Nanobody variants against a bacterial DUF4440 domain-containing protein

The target is a bacterial DUF4440 domain-containing protein.

Target sequence: MTDLLETLLDCETRVWQALVDGDAAADEAALDPGFLGVYSDGFSGRAEHAGQLADGPTMTRFALSQARVLDLAPGCALLSYAARFRRVGRETDEEMYVSSIWRQQPDGTWCNLFSQDTPSLA

Starting nanobody, numbered sequentially along the chain: EVQLVESGGGLVQPGGSLTLSCAASGFTVSIWWTAWYRQAPGKKRELVAGVSYDGRLEYMDSVKGRFTISRDNAKNSVYLQMNSLRAEDTAVYYCAAQRVSFRSRLYWGQGTLVTVSS

Folding the sequences together gives this model.
Amino acid sequence: MTDLLETLLDCETRVWQALVDGDAAADEAALDPGFLGVYSDGFSGRAEHAGQLADGPTMTRFALSQARVLDLAPGCALLSYAARFRRVGRETDEEMYVSSIWRQQPDGTWCNLFSQDTPSLA
Amino acid sequence: EVQLVESGGGLVQPGGSLTLSCAASGFTVSIWWTAWYRQAPGKKRELVAGVSYDGRLEYMDSVKGRFTISRDNAKNSVYLQMNSLRAEDTAVYYCAAQRVSFRSRLYWGQGTLVTVSS
């Protein structure tokens, strides 16, 4: 549990850091080809997220907290956490709860298979 | 396909008022973040006003008390009421929208020119 939690939180943190760095290759590489995102207005896949960093960084800062893991199967687990972050060009922080499913590849690396964002109430 | 179409720009005298409109399609304004940005010649594009899905408002300091952002959910539209206009407000104004997700791109309209001049 603790080792898996640290591993998946590190994977998630690298995604958030890619948004801060504007590293489009790192962001896209984290997504499984079958990635499914769930939002208040529907679903989207990997292709919709391609190019989100084409104009540079989207975040100036972030902090992840309250992380927990749910084992689903060997090499497949759900990570949930709280995020506080600030977007480029904004004066205020946002908060949300995020659930992500990560799947381990044959080479031992992990890819993001699923993500759902729940914005915090004010 | 997400589309944003601005209208209402024009020439106005200092102290005057103008209302910008943004007709949105391909998403629902009430559940996305929507905003107005502006870009003056030689300057960076900057956030003027924004409204979150839950109705929270954000304004740049120099427009507080003069500009008001609002939504009409029935018309799927976003507005910027600009009062007490000054020469420094001269810019191309852009409607912008973004899904409420940490992994989201920003969508832009084509822009509408506002000129404040005697």
């Amino acid at each position: 549990m603790t080792d898996l939690l640290e591993t998946l939180l590190d994977c998630e943190t690298r995604v958030w850091q890619a948004l801060v760095d504007g590293d489009a290759a790192a962001d896209e590489a984290a997504l499984d080809p079958g990635f499914l995102g769930v939002y208040s207005d529907g679903f989207s896949g990997r292709a919709e997220h391609a190019g989100q960093l084409a104009d540079g960084p989207t975040m100036t800062r972030f902090a992840l907290s309250q992380a927990r893991v749910l084992d689903l199967a060997p090499g497949c687990a759900l990570l949930s956490y709280a995020a506080r972050f600030r977007r480029v060009g904004r004066e205020t922080d946002e908060e949300m709860y995020v659930s992500s499913i990560w799947r381990q590849q044959p080479d031992g690396t992990w890819c993001n298979l699923f993500s759902q964002d729940t914005p915090s109430l004010a | 396909e997400v589309q944003l179409v601005e209208s209402g720009g024009g020439l106005v005298q200092p102290g005057g008022s103008l209302t910008l409109s943004c007709a949105a399609s391909g998403f629902t304004v009430s559940i996305w973040w929507t905003a107005w940005y502006r870009q003056a010649p030689g300057k960076k594009r900057e956030l003027v006003a924004g409204v979150s899905y839950d109705g929270r408002l954000e304004y740049m300091d120099s427009v507080k008390g003069r500009f008001t952002i609002s939504r009409d959910n029935a018309k799927n539209s976003v507005y910027l009421q600009m009062n007490s206009l000054r020469a420094e407000d001269t810019a191309v104004y852009y409607c912008a929208a973004q899904r409420v997700s940490f992994r989201s791109r920003l969508y832009w309209g084509q822009g509408t020119l506002v000129t404040v001049s005697s």

All structures and binding effects described here, however plausible, are computed predictions and have not been measured.

Incorporating p.Ser104Glu into the nanobody's CDR3 is predicted to reduce affinity sharply. In the parent sequence, Ser104 makes a backbone hydrogen bond to target Gln52. The variant cannot be placed reliably on the target, so contacts cannot show whether the added length or the negative charge is responsible.

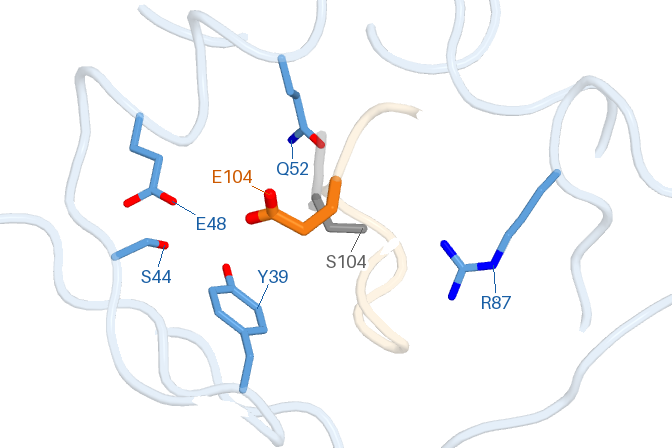
Close-up of p.Ser104Glu with target Tyr39, Glu48, Gln52 and Arg87, showing the old side chain in gray, the new one in orange and target residues in blue. Here and below, any dashes link polar atoms that lie close in one sampled model; only those that persist from model to model count as bonds in the text.

Binding with p.Ser104Tyr worsens greatly in the prediction. No dependable binding geometry emerges, leaving the fate of the bond to target Gln52 unknown. Tyrosine is neutral, so size is a more likely shared problem for these two replacements than charge.

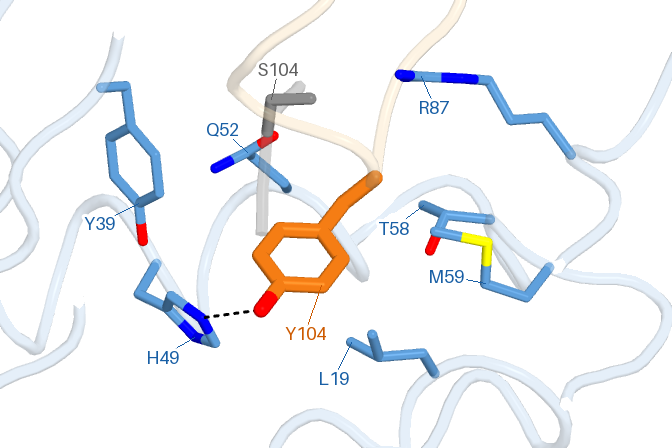
The p.Ser104Tyr site with target Tyr39, His49, Gln52 and Thr58.

Note re p.Trp32Asn/p.Arg103Tyr: the pair weakens predicted affinity for the target. In CDR1, Trp32 lies against target Asp41 and hydrogen-bonds to it, whereas Asn32 bonds to target Ser40. In CDR3, Arg103 has a salt bridge to target Asp27 and a hydrogen bond to target Asn112; Tyr103 loses both and rests against the target's Tyr39, His49 and Gln52. Binder Ile31 and Arg105 also lose contacts. The cost cannot be assigned to either mutation alone.

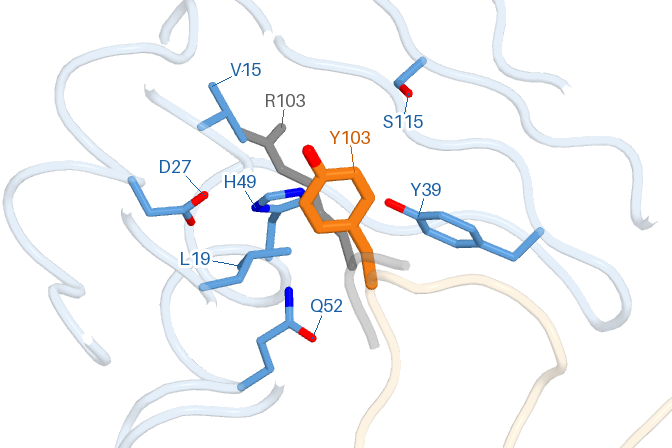
The p.Arg103Tyr site with target Asp27, Tyr39, His49 and Gln52.

Incorporating p.Trp33Tyr/p.Arg99Phe is expected to boost affinity. Tyr33 in CDR1 sits against target Arg90, as the tryptophan does. In CDR3, Arg99 touches target Tyr39 and forms a salt bridge with target Asp41; Phe99 instead covers the target's Ser40 and Asp41 and makes a backbone hydrogen bond to its Arg87. The nanobody shifts, and its Ser52, Arg56 and Gln98 gain hydrogen bonds to the target's Thr92, Asp93 backbone and Arg87, respectively, while its Ile31, Trp32 and Tyr53 give up earlier contacts. The gain may come from this new seating as a whole. The variant becomes the parent sequence.

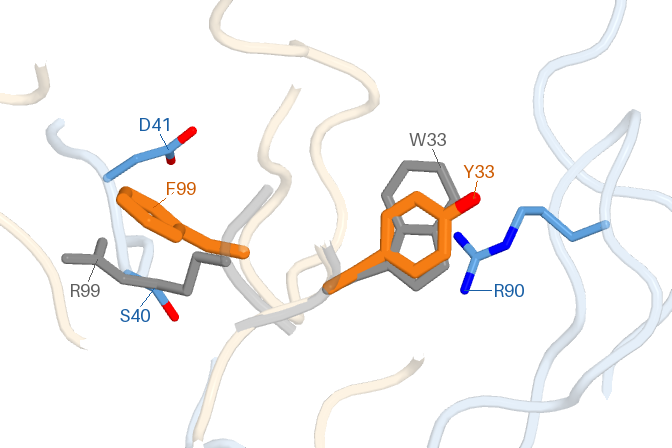
View of p.Trp33Tyr/p.Arg99Phe with target Ser40, Asp41 and Arg90, the old binder laid onto the new pose.

Binding with p.Phe99Arg, a reversion that leaves Tyr33 in place, is predicted to worsen greatly. Arg99 regains the salt bridge to target Asp41, bonds to target Ser44 and keeps its backbone bond to target Arg87. However, the nanobody shifts again, recovering the old contacts of its Ile31, Trp32 and Tyr53 but losing the CDR2 hydrogen bonds to target Glu91, Thr92 and Asp93. This isolates Phe99 as important, probably because it supports a seating worth more than the salt bridge.

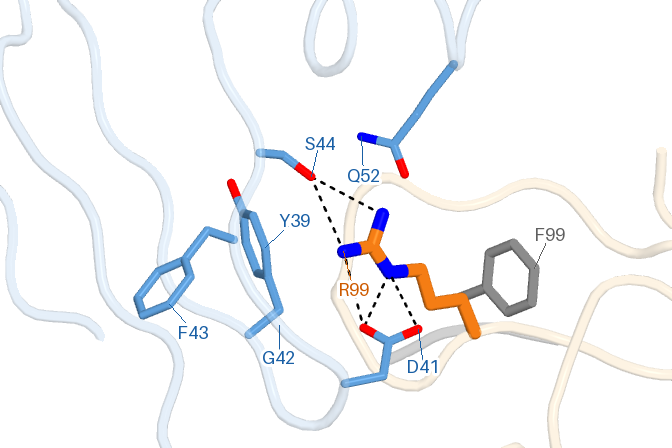
View of p.Phe99Arg with target Tyr39, Asp41 and Ser44, the old binder laid onto the new pose.

Note re p.Ser104Gly: it strongly weakens computed affinity. In the current parent sequence, Ser104 bonds to target Gln52 through both backbone and side chain, and touches target Thr58. Glycine keeps only the backbone bond, and new contacts from binder Trp32 and Ser101 do not compensate. Being small is apparently not enough here: the hydroxyl seems useful, and glycine may also loosen the loop.

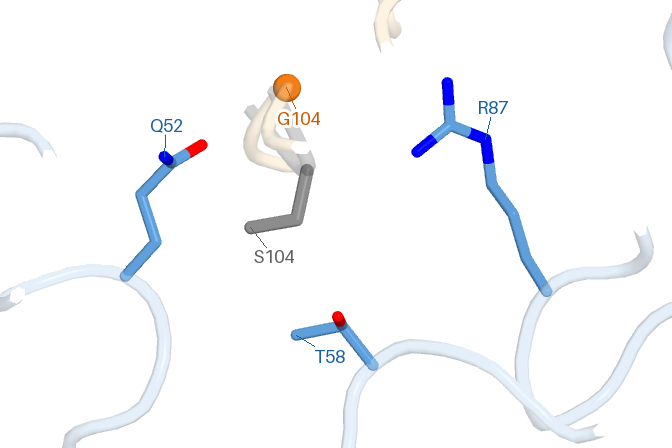
The p.Ser104Gly site with target Gln52, Thr58 and Arg87.

Incorporating p.Ser52Gly/p.Phe99Arg is predicted to reduce affinity severely. The mutations remove the CDR2 hydroxyl that bonds to target Thr92 and the ring that covers target Ser40 and Asp41. The modelled complex is too uncertain to read new contacts from. Since p.Phe99Arg is very costly alone, this says little about binder position 52.

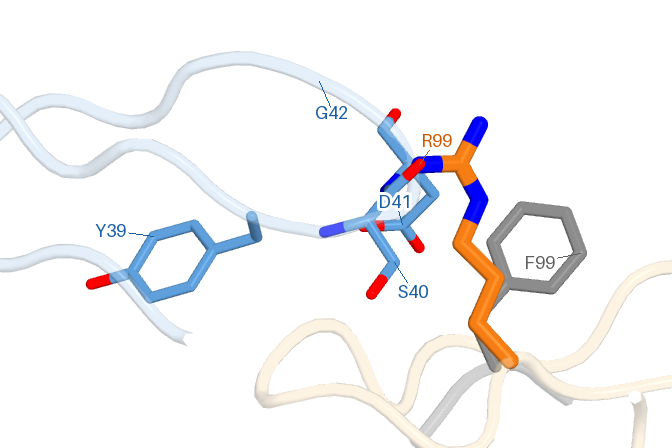
View of p.Phe99Arg with target Tyr39, Ser40 and Asp41, the variant laid onto the earlier design's pose.

Binding with p.Phe102Tyr holds at about the same predicted level. Phe102, in CDR3, sits among the target's Trp16, Leu19 and Met96. Tyrosine keeps the first two contacts and the backbone bond to target Asp117, trades Met96 for target Val15 and hydrogen-bonds to target His49. Binder Tyr107 meanwhile loses contact with target Asp41. This largely hydrophobic pocket seems to accept a polar group, but the mutation is not carried forward.

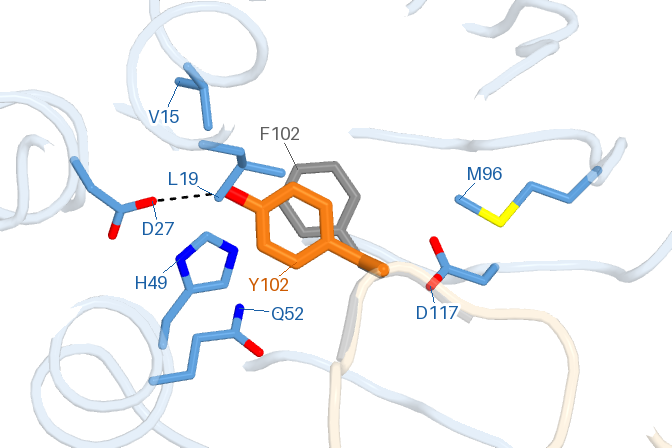
The p.Phe102Tyr site with target Val15, Leu19, His49, Met96 and Asp117.

Note re p.Ser104Leu: it weakens modelled affinity for the target. Leucine keeps the backbone bond to target Gln52 and leans on both that residue and target Thr58, but cannot make serine's side-chain hydrogen bond. Binder Ser101 gains a bond to target Asp117. The penalty is smaller than with glycine, suggesting that nonpolar contact partly makes up for the missing hydroxyl.

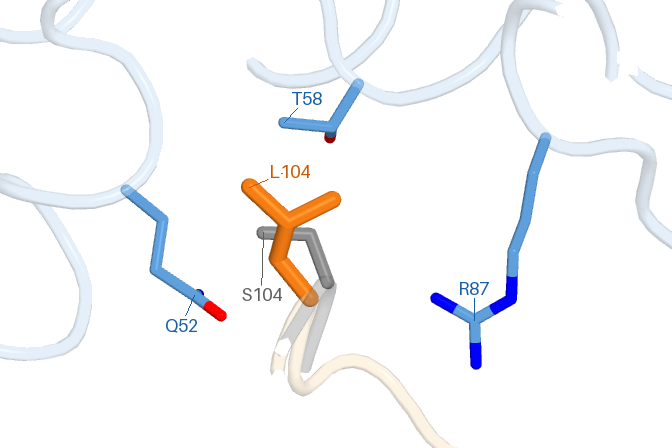
The p.Ser104Leu site with target Gln52, Thr58 and Arg87.

Incorporating p.Phe99Met/p.Ser101Asp is expected to reduce affinity sharply. Met99 touches only target Ser40, losing phenylalanine's contact with target Asp41 and its backbone bond to target Arg87. Asp101 retains serine's own backbone bond to that arginine and adds hydrogen bonds to target Ser40, but brings a negative charge close to target Asp117. Repulsion and the reduced contact at position 99 could both contribute.

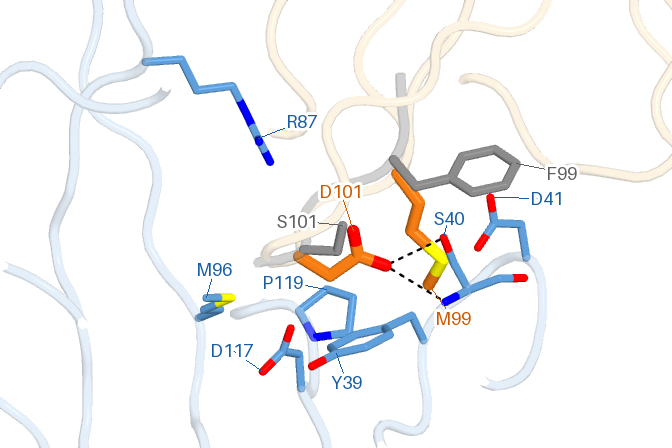
View of p.Phe99Met/p.Ser101Asp with target Ser40, Asp41, Arg87 and Asp117.

Binding with p.Ser101Thr worsens greatly in the computation. Ser101 ties the CDR3 backbone to target Arg87, and with threonine no trustworthy bound arrangement is found. Contacts therefore offer no explanation, though a branched side chain may crowd this spot or favor a different backbone shape.

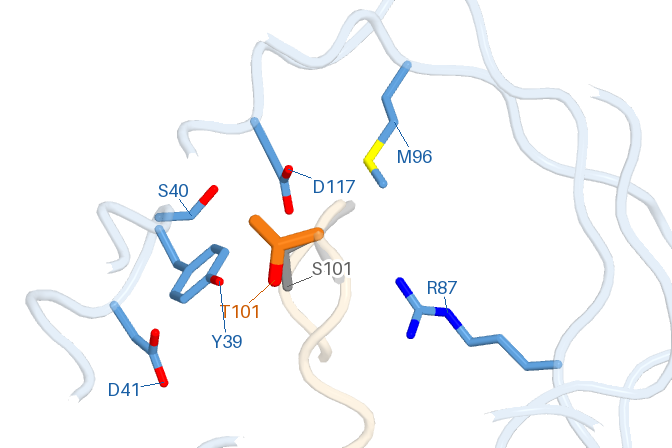
The p.Ser101Thr site with target Tyr39, Arg87, Met96 and Asp117.

Note re p.Val100Ala: it greatly weakens predicted affinity. Val100, in CDR3, nestles among the target's Phe85, Glu94, Met96 and Pro119, of which alanine reaches only the proline. The bond from binder Ser52 to target Thr92 also disappears. Removing two methyl groups probably leaves a mostly nonpolar hollow underfilled.

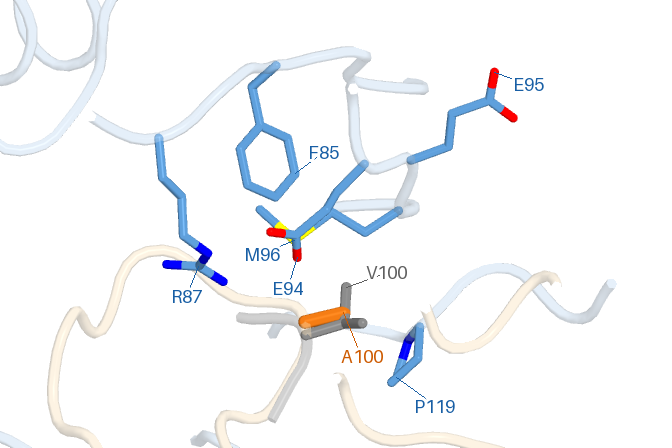
The p.Val100Ala site with target Phe85, Glu94, Met96 and Pro119.

Incorporating p.Tyr33Trp/p.Ser104Gly is predicted to reduce affinity by a large margin. The parent sequence uses Tyr33 against target Arg90 and Ser104 against target Gln52 and Thr58, while the variant has no reliable placement. The glycine mutation is already very damaging alone, so the effect of restoring tryptophan stays unresolved.

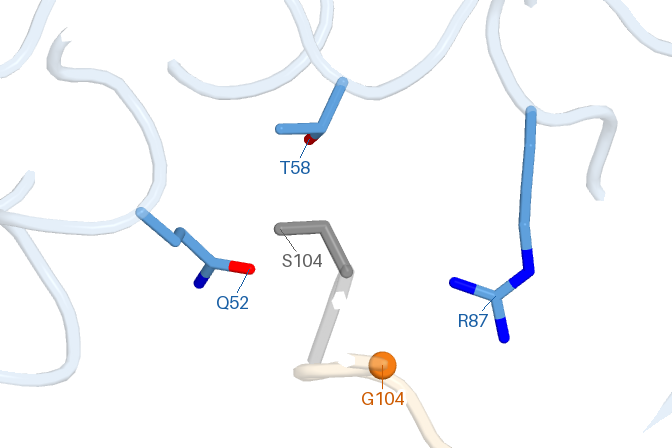
Close-up of p.Ser104Gly beside target Gln52, Thr58 and Arg87.

Binding with p.Val100Ile/p.Tyr107Asn is modelled to worsen severely. Isoleucine enlarges the side chain facing target Met96 and Pro119, and asparagine removes a CDR3 ring that lies against target Asp41. The new contacts cannot be determined with any confidence. Crowding at the first position and lost contact at the second are both possible causes.

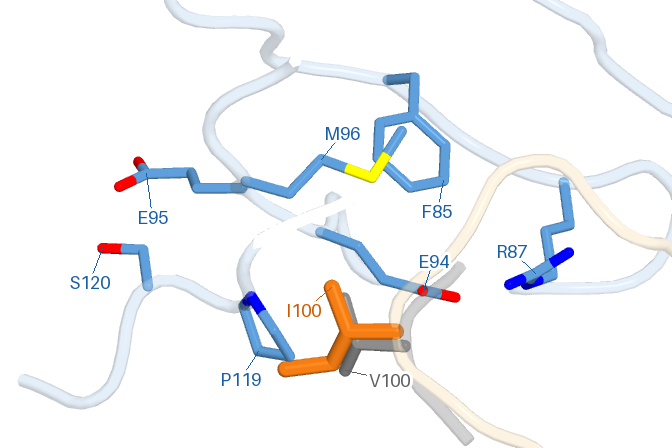
The p.Val100Ile site with target Phe85, Glu94, Met96 and Pro119.

Note re p.Tyr53Leu: it leaves predicted affinity about as it is. Tyr53, in CDR2, rests on target Glu94 and Ala122, whereas leucine only grazes target Pro119. Elsewhere, binder Arg105 gains a salt bridge to target Asp41. Either the ring contributes little or the new bridge offsets its loss. The parent sequence keeps tyrosine.

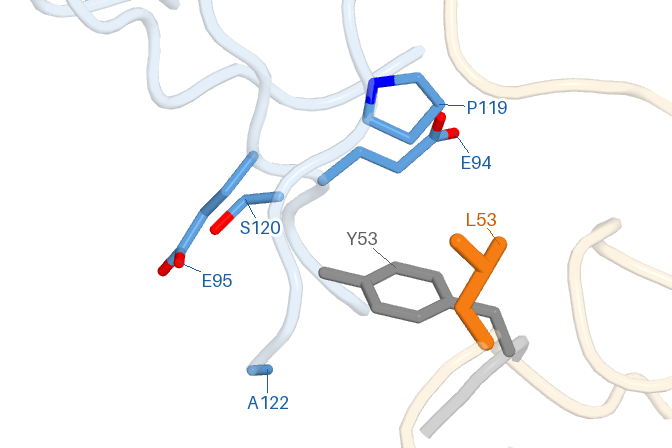
The p.Tyr53Leu site with target Glu94, Pro119 and Ala122.

Incorporating p.Tyr33Lys is expected to reduce affinity steeply. The aromatic ring beside target Arg90 gives way to a flexible, positively charged chain. Repulsion from the arginine is a reasonable inference, but the variant yields no dependable complex in which to check it.

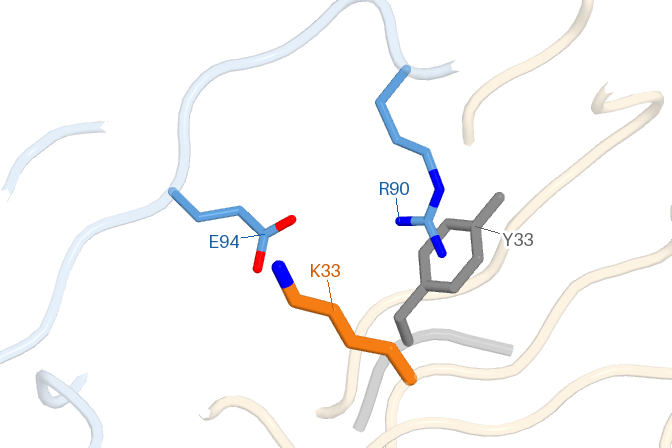
The p.Tyr33Lys site with target Arg90 and Glu94.

Binding with p.Phe102Gln improves in the prediction. Glutamine preserves the contacts with target Trp16 and Leu19 and the backbone bond to target Asp117, and adds a hydrogen bond to target His49. Contact with target Met96 is lost, as is the salt bridge from binder Glu58 to target Arg90. Tyrosine also bonds to this histidine without a net gain, so the bond alone is not the explanation; a slimmer, flexible amide may make it with less strain. The variant becomes the parent sequence.

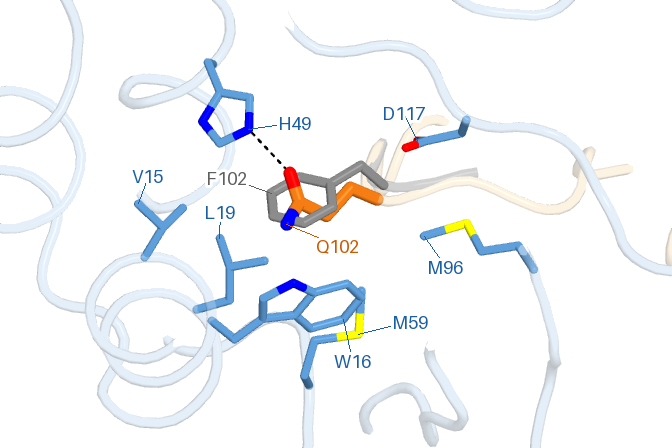
The p.Phe102Gln site with target Trp16, Leu19, His49 and Asp117.

Note re p.Phe99Arg, now alongside Gln102: it greatly weakens expected affinity. In this parent sequence, Phe99 spans target Tyr39, Ser40 and Asp41 and makes a backbone bond to target Arg87. With arginine the nanobody finds no convincing position on the target. The preference for phenylalanine thus survives the change at position 102.

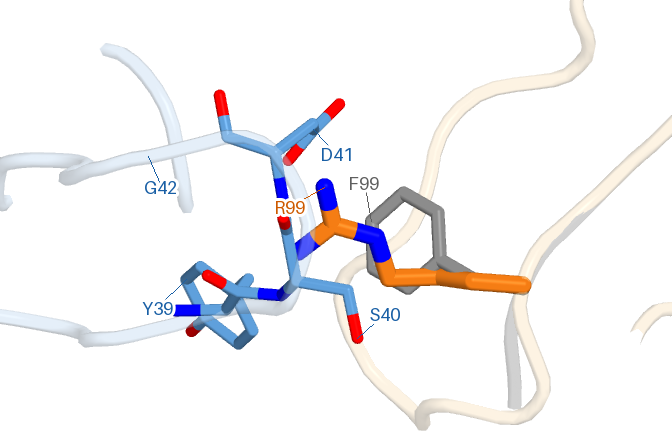
View of p.Phe99Arg with target Tyr39, Ser40, Asp41 and Gly42, the variant laid onto the earlier design's pose.

The best design overall is p.Trp33Tyr/p.Arg99Phe/p.Phe102Gln. It is predicted to bind far better than the starting nanobody, with moderate confidence in the modelled interface.

Final sequence: EVQLVESGGGLVQPGGSLTLSCAASGFTVSIWYTAWYRQAPGKKRELVAGVSYDGRLEYMDSVKGRFTISRDNAKNSVYLQMNSLRAEDTAVYYCAAQFVSQRSRLYWGQGTLVTVSS

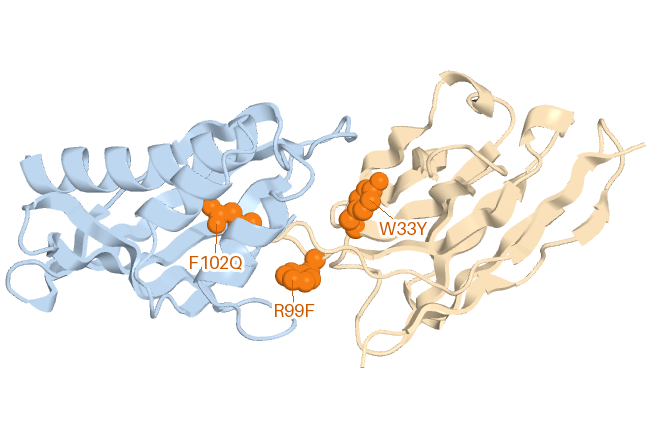
The whole final complex, with the target in pale blue, the binder in pale orange and the side chains of p.Trp33Tyr/p.Arg99Phe/p.Phe102Gln as orange spheres.

For this target, the predictions favor an interface carried by CDR3, whose backbone hydrogen-bonds to the target's Arg87, Asp117 and Gln52. Along that loop they favor phenylalanine at 99 over the target's Tyr39 to Asp41 stretch, valine at 100 against its Met96 and Pro119, and a small, unbranched serine at 101. Position 102 does best with glutamine, which touches target Trp16 and Leu19 while bonding to target His49, although phenylalanine and tyrosine are tolerated. Position 104 does best with serine, whose hydroxyl reaches target Gln52. In the final model, binder Arg103, Arg105 and Tyr107 gather around target Asp41, though none has been changed on its own.

Outside CDR3, the favored arrangement puts an aromatic residue at binder position 33 against target Arg90 and lets binder Ser52, Arg56 and Glu58 hydrogen-bond to the target's Glu91 to Asp93 loop. Binder position 53 appears more forgiving, at least toward leucine. The predictions argue against lysine at 33, arginine at 99 even with its salt bridge, trimming Val100 to alanine, threonine and possibly an acidic residue at 101, and either enlarging or removing the side chain at 104.